# Fitting a nanobody to a charged helical surface

An arginine-rich surface poses a double problem of recognition. Each arginine ends in a charged group that needs water or a polar partner, yet its hydrocarbon stem and flat faces can also pack against nonpolar atoms. The site considered here, on a Mor transcription activator domain-containing protein from Sphingomonas, spreads several arginines across helices that also bear glutamates, alanines and aromatic residues.

The target sequence is: MRTRHAPDLVELIGEAAFVRLAEAFGGTRLYIPSKLDPDHEIVEAVGKDAAILLVERLAPDVIKVPLAREIRARHYRARNWSNARIARALQITESGVEKLFRRVPDDAKSSPQLDMFR

The binder is a nanobody, and its starting sequence is: QVQLVESGGGLVQAGASLRLSCAASGSTSDYVVNEIGWYRQAPGKQRELVAAIDVVLRLINYADSVKGRFTISRDRAKNMVYLQMNSLKPEDTAVYYCNFYILSGSEFENSWGQGTQVTVSS

Here is the predicted structure of the unmutated complex.
């Protein structure tokens, strides 16, 4: 059984598909079967292309899917989501969201929010 | 890929109701729908979220200004998204846009409709 963490999976399937994987299966152990049909929950979560890569490179295996809260939070804030919406998505408090966006003091920054338009 | 067409806008009096519809068409085989939403833009203002369905997370989000008055819904079989707007106020006057946020290949993409005008007179 192989353990995968966020950097390895991002390299394999790309950041967008990894965010999807974490949203669907984060914090769980996920079985990657040797064959995936089009209706499999993995395909529905990450799309056909990413699912093929998971099968080709990892199957058959069980992987630990990280919660990936920091990567997900940055993705959501780039979408201009409020702290409340991010908190619900990550299943943490709004205070927890604020803490996620604070940097370790090097410049003493608080969790900056870039103003993002689509 | 996905094409979105809004309908159902118009001129109404304050207190009235409208139902907006969004028809989604085009090839659906090569993407995953992540978020479905309604946004609006009044003249001179930034486009703002009205309501969204986070499909994978199974969460529905509303702007504070519309909570309790607006309801987003989806008919997956007909590939339709709706926004029921009750108790309309002049402040709801805007162009309303349907949005699908999709994972296409390795990237997220936004698809937008052309918009439908909603005007609420006092």
């Amino acid at each position: 059984m192989r353990t995968r963490h966020a950097p390895d999976l991002v390299e394999l399937i790309g950041e967008a598909a990894f965010v999807r994987l974490a949203e669907a299966f984060g914090g769980t152990r996920l079985y990657i079967p040797s064959k995936l049909d089009p209706d499999h929950e993995i395909v529905e979560a990450v799309g056909k292309d990413a699912a093929i890569l998971l099968v080709e490179r990892l199957a058959p295996d069980v992987i630990k899917v990280p919660l990936a809260r920091e990567i997900r939070a940055r993705h959501y804030r780039a979408r201009n989501w409020s702290n409340a919406r991010i908190a619900r998505a990550l299943q943490i408090t709004e205070s927890g969201v604020e803490k996620l966006f604070r940097r370790v003091p090097d410049d003493a920054k608080s969790s900056p929010q870039l103003d993002m338009f689509r | 890929q996905v094409q979105l067409v809004e309908s159902g806008g118009g001129l109404v009096q304050a207190g009235a109701s409208l139902r907006l519809s969004c028809a989604a068409s085009g090839s659906t085989s090569d993407y995953v729908v992540n978020e479905i939403g309604w946004y609006r833009q009044a003249p001179g203002k930034q486009r703002e979220l009205v309501a969204a369905i986070d499909v994978v997370l199974r969460l529905i989000n509303y702007a504070d200004s519309v909570k309790g008055r607006f309801t987003i819904s989806r008919d997956r079989a007909k590939n339709m998204v709706y926004l029921q707007m009750n108790s309309l106020k002049p402040e709801d006057t805007a162009v309303y846009y349907c949005n699908f946020y999709i994972l296409s290949g390795s990237e997220f993409e936004n698809s937008w409709g052309q918009g439908t005008q909603v005007t609420v007179s006092s």

None of these binders has been made or assayed, so all structures and binding effects are predictions. Residues are numbered sequentially along each chain, without an antibody numbering scheme. Each variant is compared with the template, the best design up to that point.

In the starting model, all three binding loops engage the target. From CDR1, Glu35 forms salt bridges with target Arg79 and Arg85. From CDR2, Val56 and Leu57 lie against target Glu23. From CDR3, Leu103 and Phe108 cover target Ala16 and Arg20.

## Alanine in place of Ser106

Binder Ser106, in CDR3, only grazes target Ala16. Calculations indicate that alanine here is neutral toward complex formation, and the template stays. Alanine makes the same marginal contact, which suggests that the serine hydroxyl contributes little.

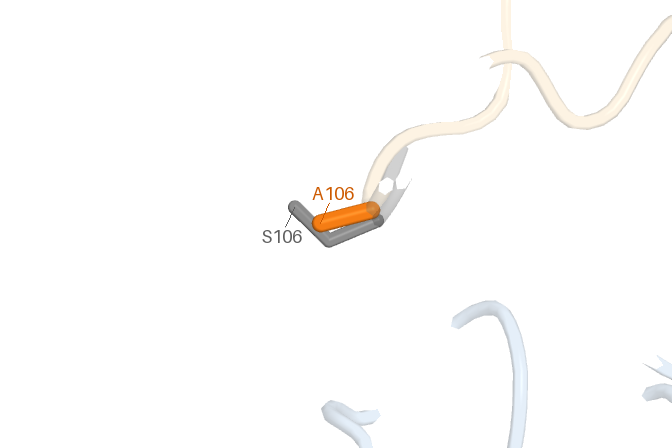
Alanine (orange) replaces binder Ser106 (gray), with no target residue, blue in other close-ups, near enough to be drawn. Dashes in these pictures mark polar contacts in a single prediction; a bond that most other predictions lack is treated as absent in the text.

## Histidine in place of Ala52

Binder Ala52, in CDR2, just reaches target Arg85. The histidine variant should bind much less avidly than the template and is set aside.

The ring packs against target Trp81 and Arg85 and hydrogen-bonds to the latter. However, binder Glu35 loses its salt bridge to Arg85, and binder Ile60 loses its backbone hydrogen bond to target Arg88. The added bulk probably displaces more valuable interactions than it creates.

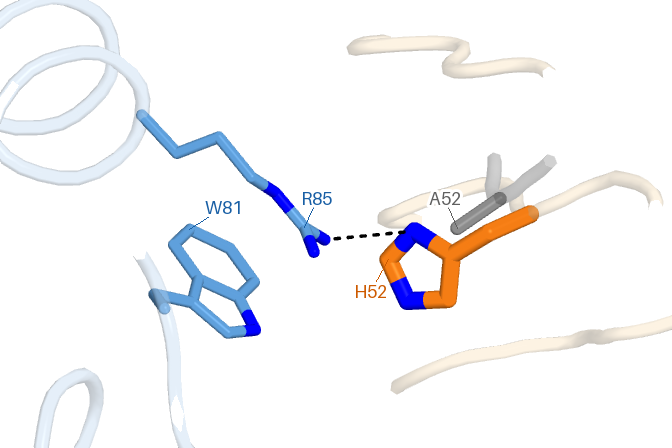
Histidine replaces binder Ala52 beside target Trp81 and Arg85.

## Lysine in place of Tyr101

Binder Tyr101, in CDR3, rests against target His75 and Arg79 and hydrogen-bonds to the histidine. The binder with lysine should bind far less avidly than the template. No reliable bound arrangement emerges, but exchanging a flat ring for a positive charge beside an arginine plausibly costs packing and adds repulsion.

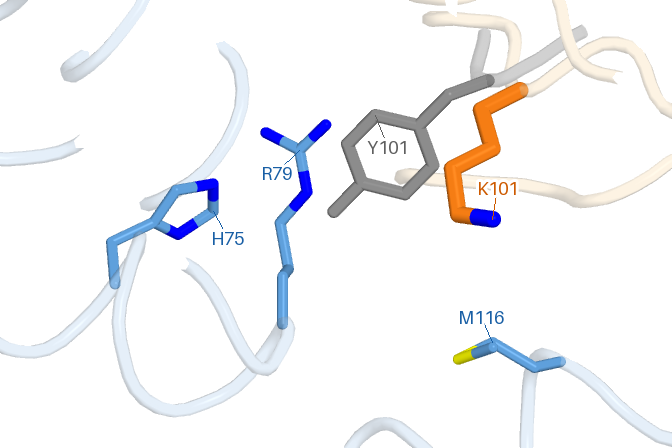
Lysine replaces binder Tyr101, shown with target His75, Arg79 and Met116.

## Tryptophan, leucine and glycine in place of Leu103, Phe108 and Asn110

In CDR3, Leu103 touches target Ala16, Ala17, Arg20 and Val46, while Phe108 touches target Ala16, Val19, Arg20 and His75. Binder Asn110 hydrogen-bonds to target Arg79. Following the three swaps, predicted binding is greatly reduced, and none is kept.

The modelled complex is too uncertain to read. Reshaping two packed side chains while loosening the backbone may spoil the loop's fit, but no single swap can be blamed.

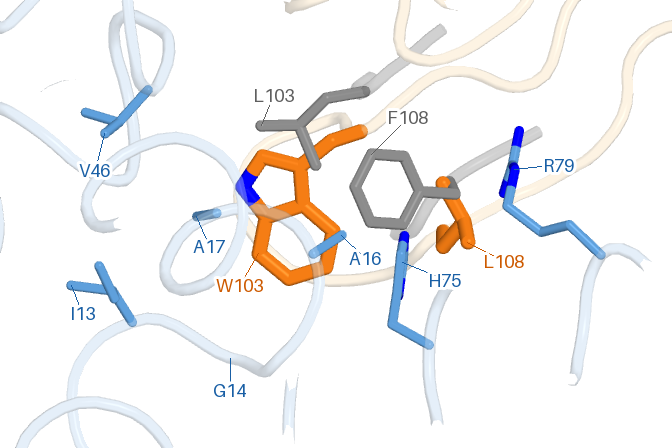
Tryptophan and leucine replace binder Leu103 and Phe108, shown with target Ile13, Gly14, Ala16, Ala17, Val46, His75 and Arg79.

## Isoleucine in place of Val56

Binder Val56, in CDR2, nestles against target Arg20, Glu23 and Ala24. Calculations indicate that isoleucine favors complex formation, and this variant becomes the template.

Ile56 keeps those contacts and also reaches target Ala45, while binder Val32 settles against target Arg20. The extra carbon probably fills spare room while preserving valine's branched, nonpolar character.

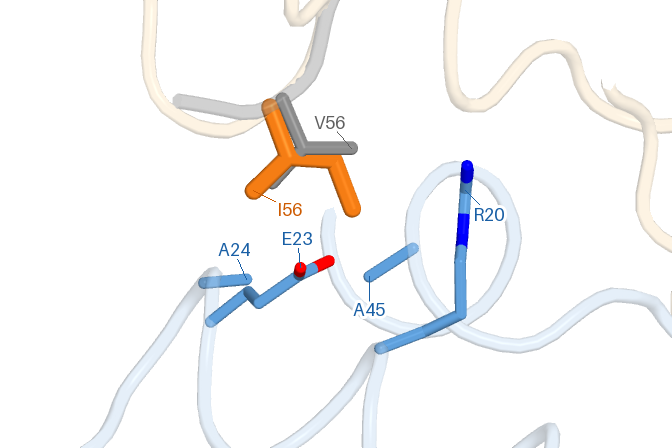
Isoleucine replaces binder Val56 among target Arg20, Glu23, Ala24 and Ala45.

## Alanine in place of Leu57

The next binder residue, Leu57, lies against target Glu23 and Ala89. The alanine variant should bind less avidly than the template, so leucine stays.

Alanine makes no lasting contact. Binder Ile56 also loses target Ala45, and target Arg20 loses both its packing with binder Val32 and a backbone hydrogen bond with binder Val33. Leucine thus appears to help seat its neighbors.

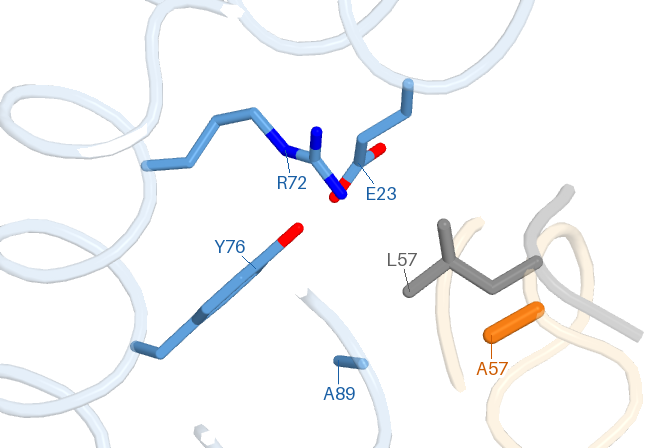
Alanine replaces binder Leu57, shown with target Glu23, Arg72, Tyr76 and Ala89.

## Aspartate in place of Asn110

Binder Asn110 hydrogen-bonds to target Arg79. The binder with aspartate should bind about as avidly as the template, which is retained. The hydrogen bond becomes a salt bridge, but the added attraction may be offset by the cost of drawing a carboxylate out of water.

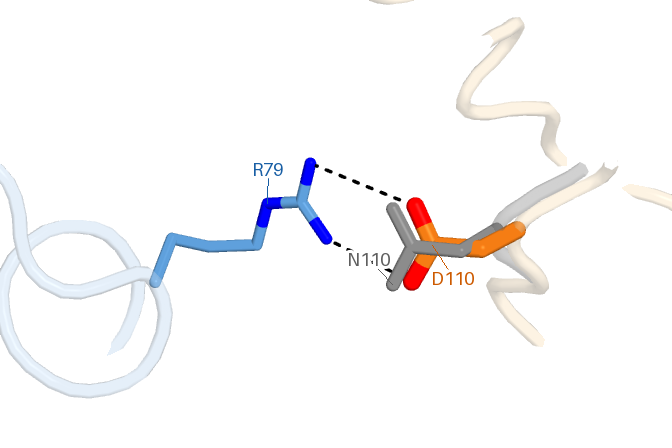
Aspartate replaces binder Asn110 beside target Arg79.

## Tyrosine in place of Asn110

Here a large aromatic residue replaces the same partner of target Arg79. Following this swap, predicted binding is essentially unaltered, and asparagine stays.

Tyrosine also hydrogen-bonds to Arg79. Elsewhere, binder Asp54 loses its packing with target Trp81 and its salt bridge to target Arg85, and approaches the like-charged target Glu23. These changes look unfavorable, so the contacts do not readily explain the neutral result.

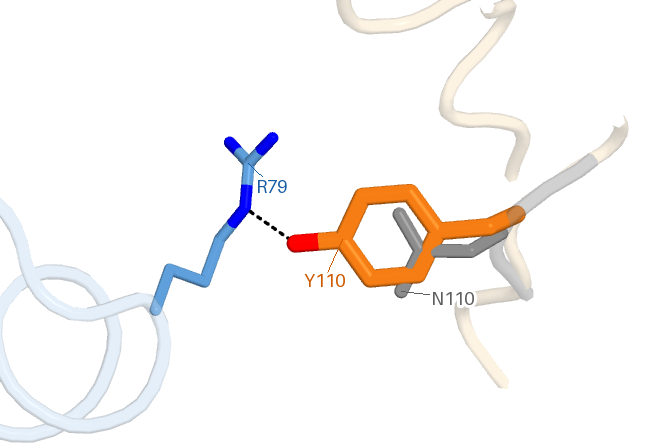
Tyrosine replaces binder Asn110 beside target Arg79.

## Aspartate in place of Ser106

Binder Ser106 still lies at the fringe, brushing target Ala16. Calculations indicate that aspartate disfavors complex formation, and the swap is dropped.

Asp106 skims target Ile13 and Ala16 without finding a positive partner. Since alanine is tolerated here, the likely cost is a charge next to nonpolar surface, although such slight contacts are thin evidence.

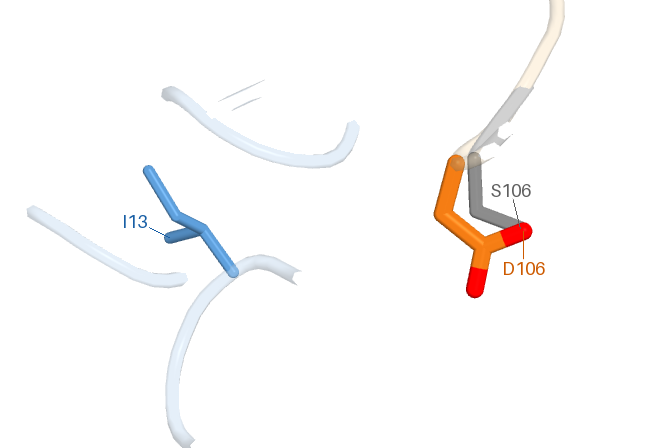
Aspartate replaces binder Ser106 near target Ile13.

## Glutamine, glutamate and threonine in place of Val32, Ile56 and Phe108

These binder residues, one from each loop, all touch target Arg20. Ile56 also meets target Glu23, Ala24 and Ala45, and Phe108 meets target Ala16 and His75. The triple variant should bind much less avidly than the template and is discarded.

Its position on the target cannot be assigned with confidence. Lost nonpolar packing and a new acid near target Glu23 are both plausible causes, which this variant cannot separate.

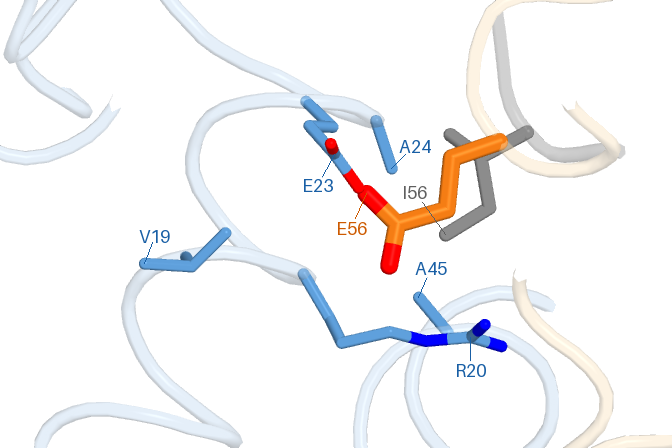
Glutamate replaces binder Ile56 near target Val19, Arg20, Glu23, Ala24 and Ala45, with the variant laid onto the template's pose.

## Valine in place of Asn34

Binder Asn34, in CDR1, both leans on and hydrogen-bonds to target Arg20. The binder with valine should bind more avidly, and it becomes the template, with Ile56 carried along.

Val34 keeps the packing without the hydrogen bond, and binder Val32 leaves Arg20. The contacts alone do not explain the gain. Perhaps valine is cheaper to bury than an amide whose hydrogen bond barely repays the loss of water.

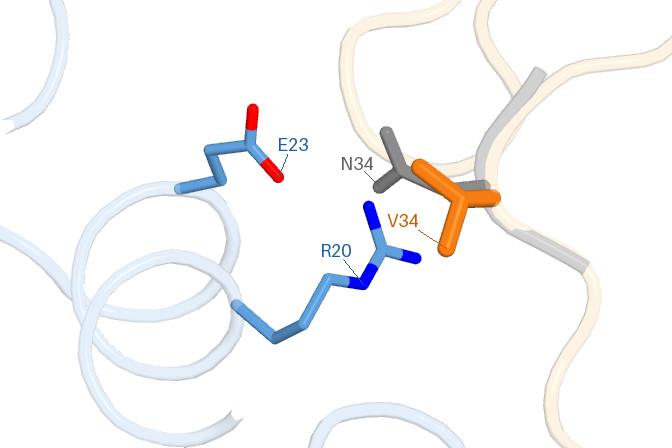
Valine replaces binder Asn34 beside target Arg20 and Glu23.

## Isoleucine in place of Asp30

Binder Asp30, in CDR1, forms a salt bridge with target Lys48 in the starting model but scarcely reaches it in the present template. Following the swap to isoleucine, predicted binding is about the same, and the template stays.

Ile30 has no persistent target contact, and binder Leu59 slips off target Ala89. The peripheral charge pair appears dispensable.

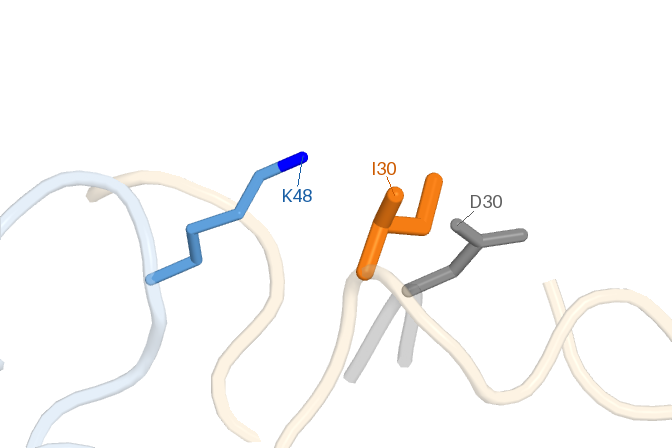
Isoleucine replaces binder Asp30 near target Lys48.

## Phenylalanine, aspartate and valine in place of Tyr31, Val34 and Ile56

Binder Tyr31, in CDR1, has no stable contact with the target. Binder Val34 touches target Arg20, and Ile56 touches target Arg20, Glu23, Ala24 and Ala45. Calculations indicate that the three swaps together strongly disfavor complex formation, and none is kept.

Phe31 likewise finds no partner. Asp34 gains a salt bridge to Arg20 but sits close to the negative Glu23, while Val56 falls short of Ala45. Elsewhere, binder Leu103 gains target Ala16 and binder Leu59 loses target Ala89. Repulsion and lost packing may together outweigh the new ion pair, though their shares are unknown.

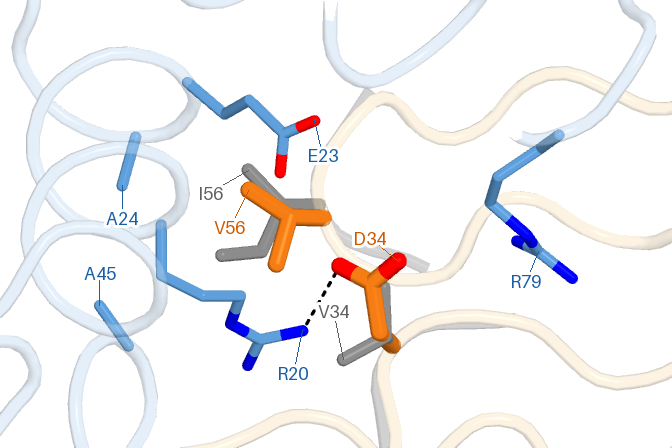
Aspartate and valine replace binder Val34 and Ile56, shown with target Arg20, Glu23, Ala24, Ala45 and Arg79.

## Phenylalanine in place of Val32

In this template, binder Val32 rests on target Glu44. The phenylalanine variant should bind far less avidly, so valine stays.

The ring reaches target Glu44 and Ala45, and binder Glu35 gains contact with target Trp81. Meanwhile, binder Leu59 and Leu103 lose target Ala89 and Ala17, respectively. A bulky CDR1 residue may tilt the other loops away, although these modest shifts do not fully account for so large a loss.

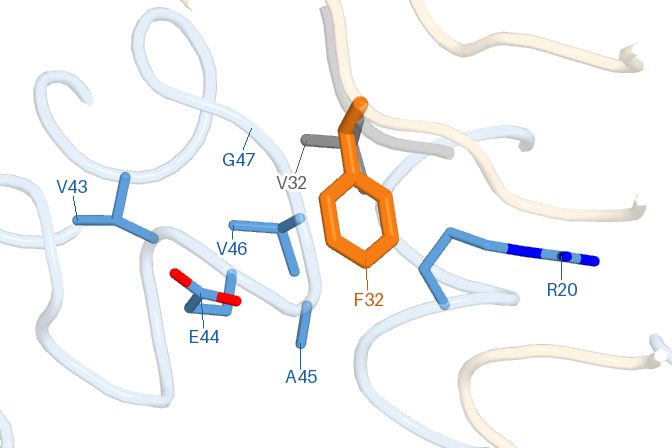
Phenylalanine replaces binder Val32 near target Arg20 and the stretch from Val43 to Gly47.

## Isoleucine, alanine and phenylalanine in place of Asp30, Asp54 and Tyr101

Binder Asp30 grazes target Lys48. Binder Asp54, in CDR2, touches target Trp81 and lies near the like-charged target Glu23, while binder Tyr101 now contacts only target Arg79. The binder with all three swaps should bind more avidly, and it becomes the template.

Ile30 remains free of the target, Ala54 keeps Trp81 without the charge conflict, and Phe101 meets target His75 as well as Arg79. Binder Leu57 gains target Tyr76 and Trp81. Because the Asp30 swap is neutral alone, the gain probably involves relief of repulsion at position 54, better ring packing at 101, or both.

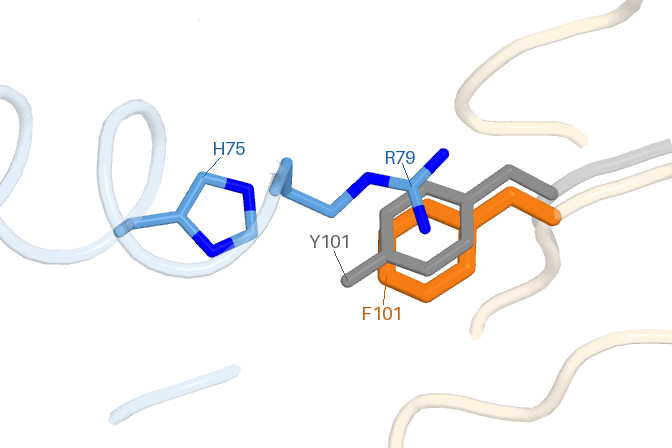
Phenylalanine replaces binder Tyr101 beside target His75 and Arg79.

## Tyrosine in place of Ile60

Binder Ile60, in CDR2, now makes only glancing contact with target Arg88. Following the swap to tyrosine, predicted binding is effectively unchanged, and isoleucine stays. Tyr60 forms a backbone hydrogen bond to Arg88, as isoleucine does in the starting model, so the ring itself seems to add little.

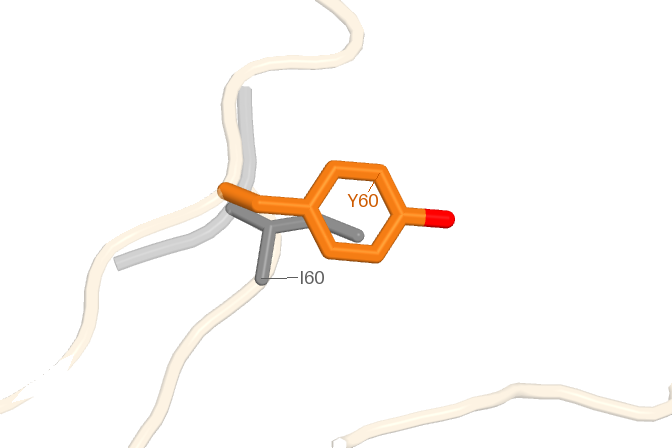
Tyrosine replaces binder Ile60, with no target residue near enough to be drawn.

## The resulting design

The best design overall carries isoleucine in place of Asp30, valine in place of Asn34, alanine in place of Asp54, isoleucine in place of Val56 and phenylalanine in place of Tyr101. It is predicted to bind far better than the starting nanobody, and its interface is modelled with confidence.

Its sequence is: QVQLVESGGGLVQAGASLRLSCAASGSTSIYVVVEIGWYRQAPGKQRELVAAIAVILRLINYADSVKGRFTISRDRAKNMVYLQMNSLKPEDTAVYYCNFFILSGSEFENSWGQGTQVTVSS

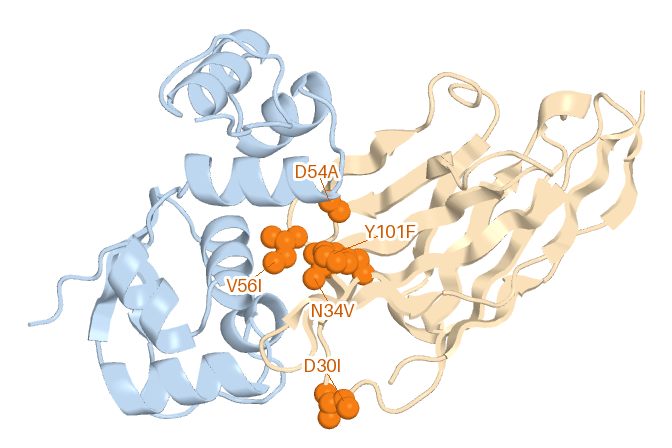
The final complex shows the target in pale blue and the binder in pale orange, with side chains that differ from the start as orange spheres.

## What this target asks of a binder

The predictions favor closely fitted nonpolar side chains, despite the site's many charges. Around target Arg20, they favor valine at binder position 34 and isoleucine at 56. Leucine at 57 spans target Glu23, Tyr76, Trp81 and Ala89, and an uncharged aromatic ring at 101 suits target His75 and Arg79. Binder Leu59, Leu103 and Phe108 complete the packing, though none is varied alone.

A few polar links accompany this surface, with their individual worth untested. Binder Glu35 pairs with target Arg79 and Arg85, binder Asn61 hydrogen-bonds to target Arg88, and binder Val33 makes a backbone hydrogen bond to target Arg20. Binder positions 30, 60 and 110 tolerate the swaps tried.

The predictions disfavor bulky rings at binder positions 32 and 52, a shortened side chain at 57, lysine at 101 and aspartate at 106. Combined swaps also suggest avoiding acids at 34, 54 and 56, where a carboxylate near the target's arginines must also contend with target Glu23.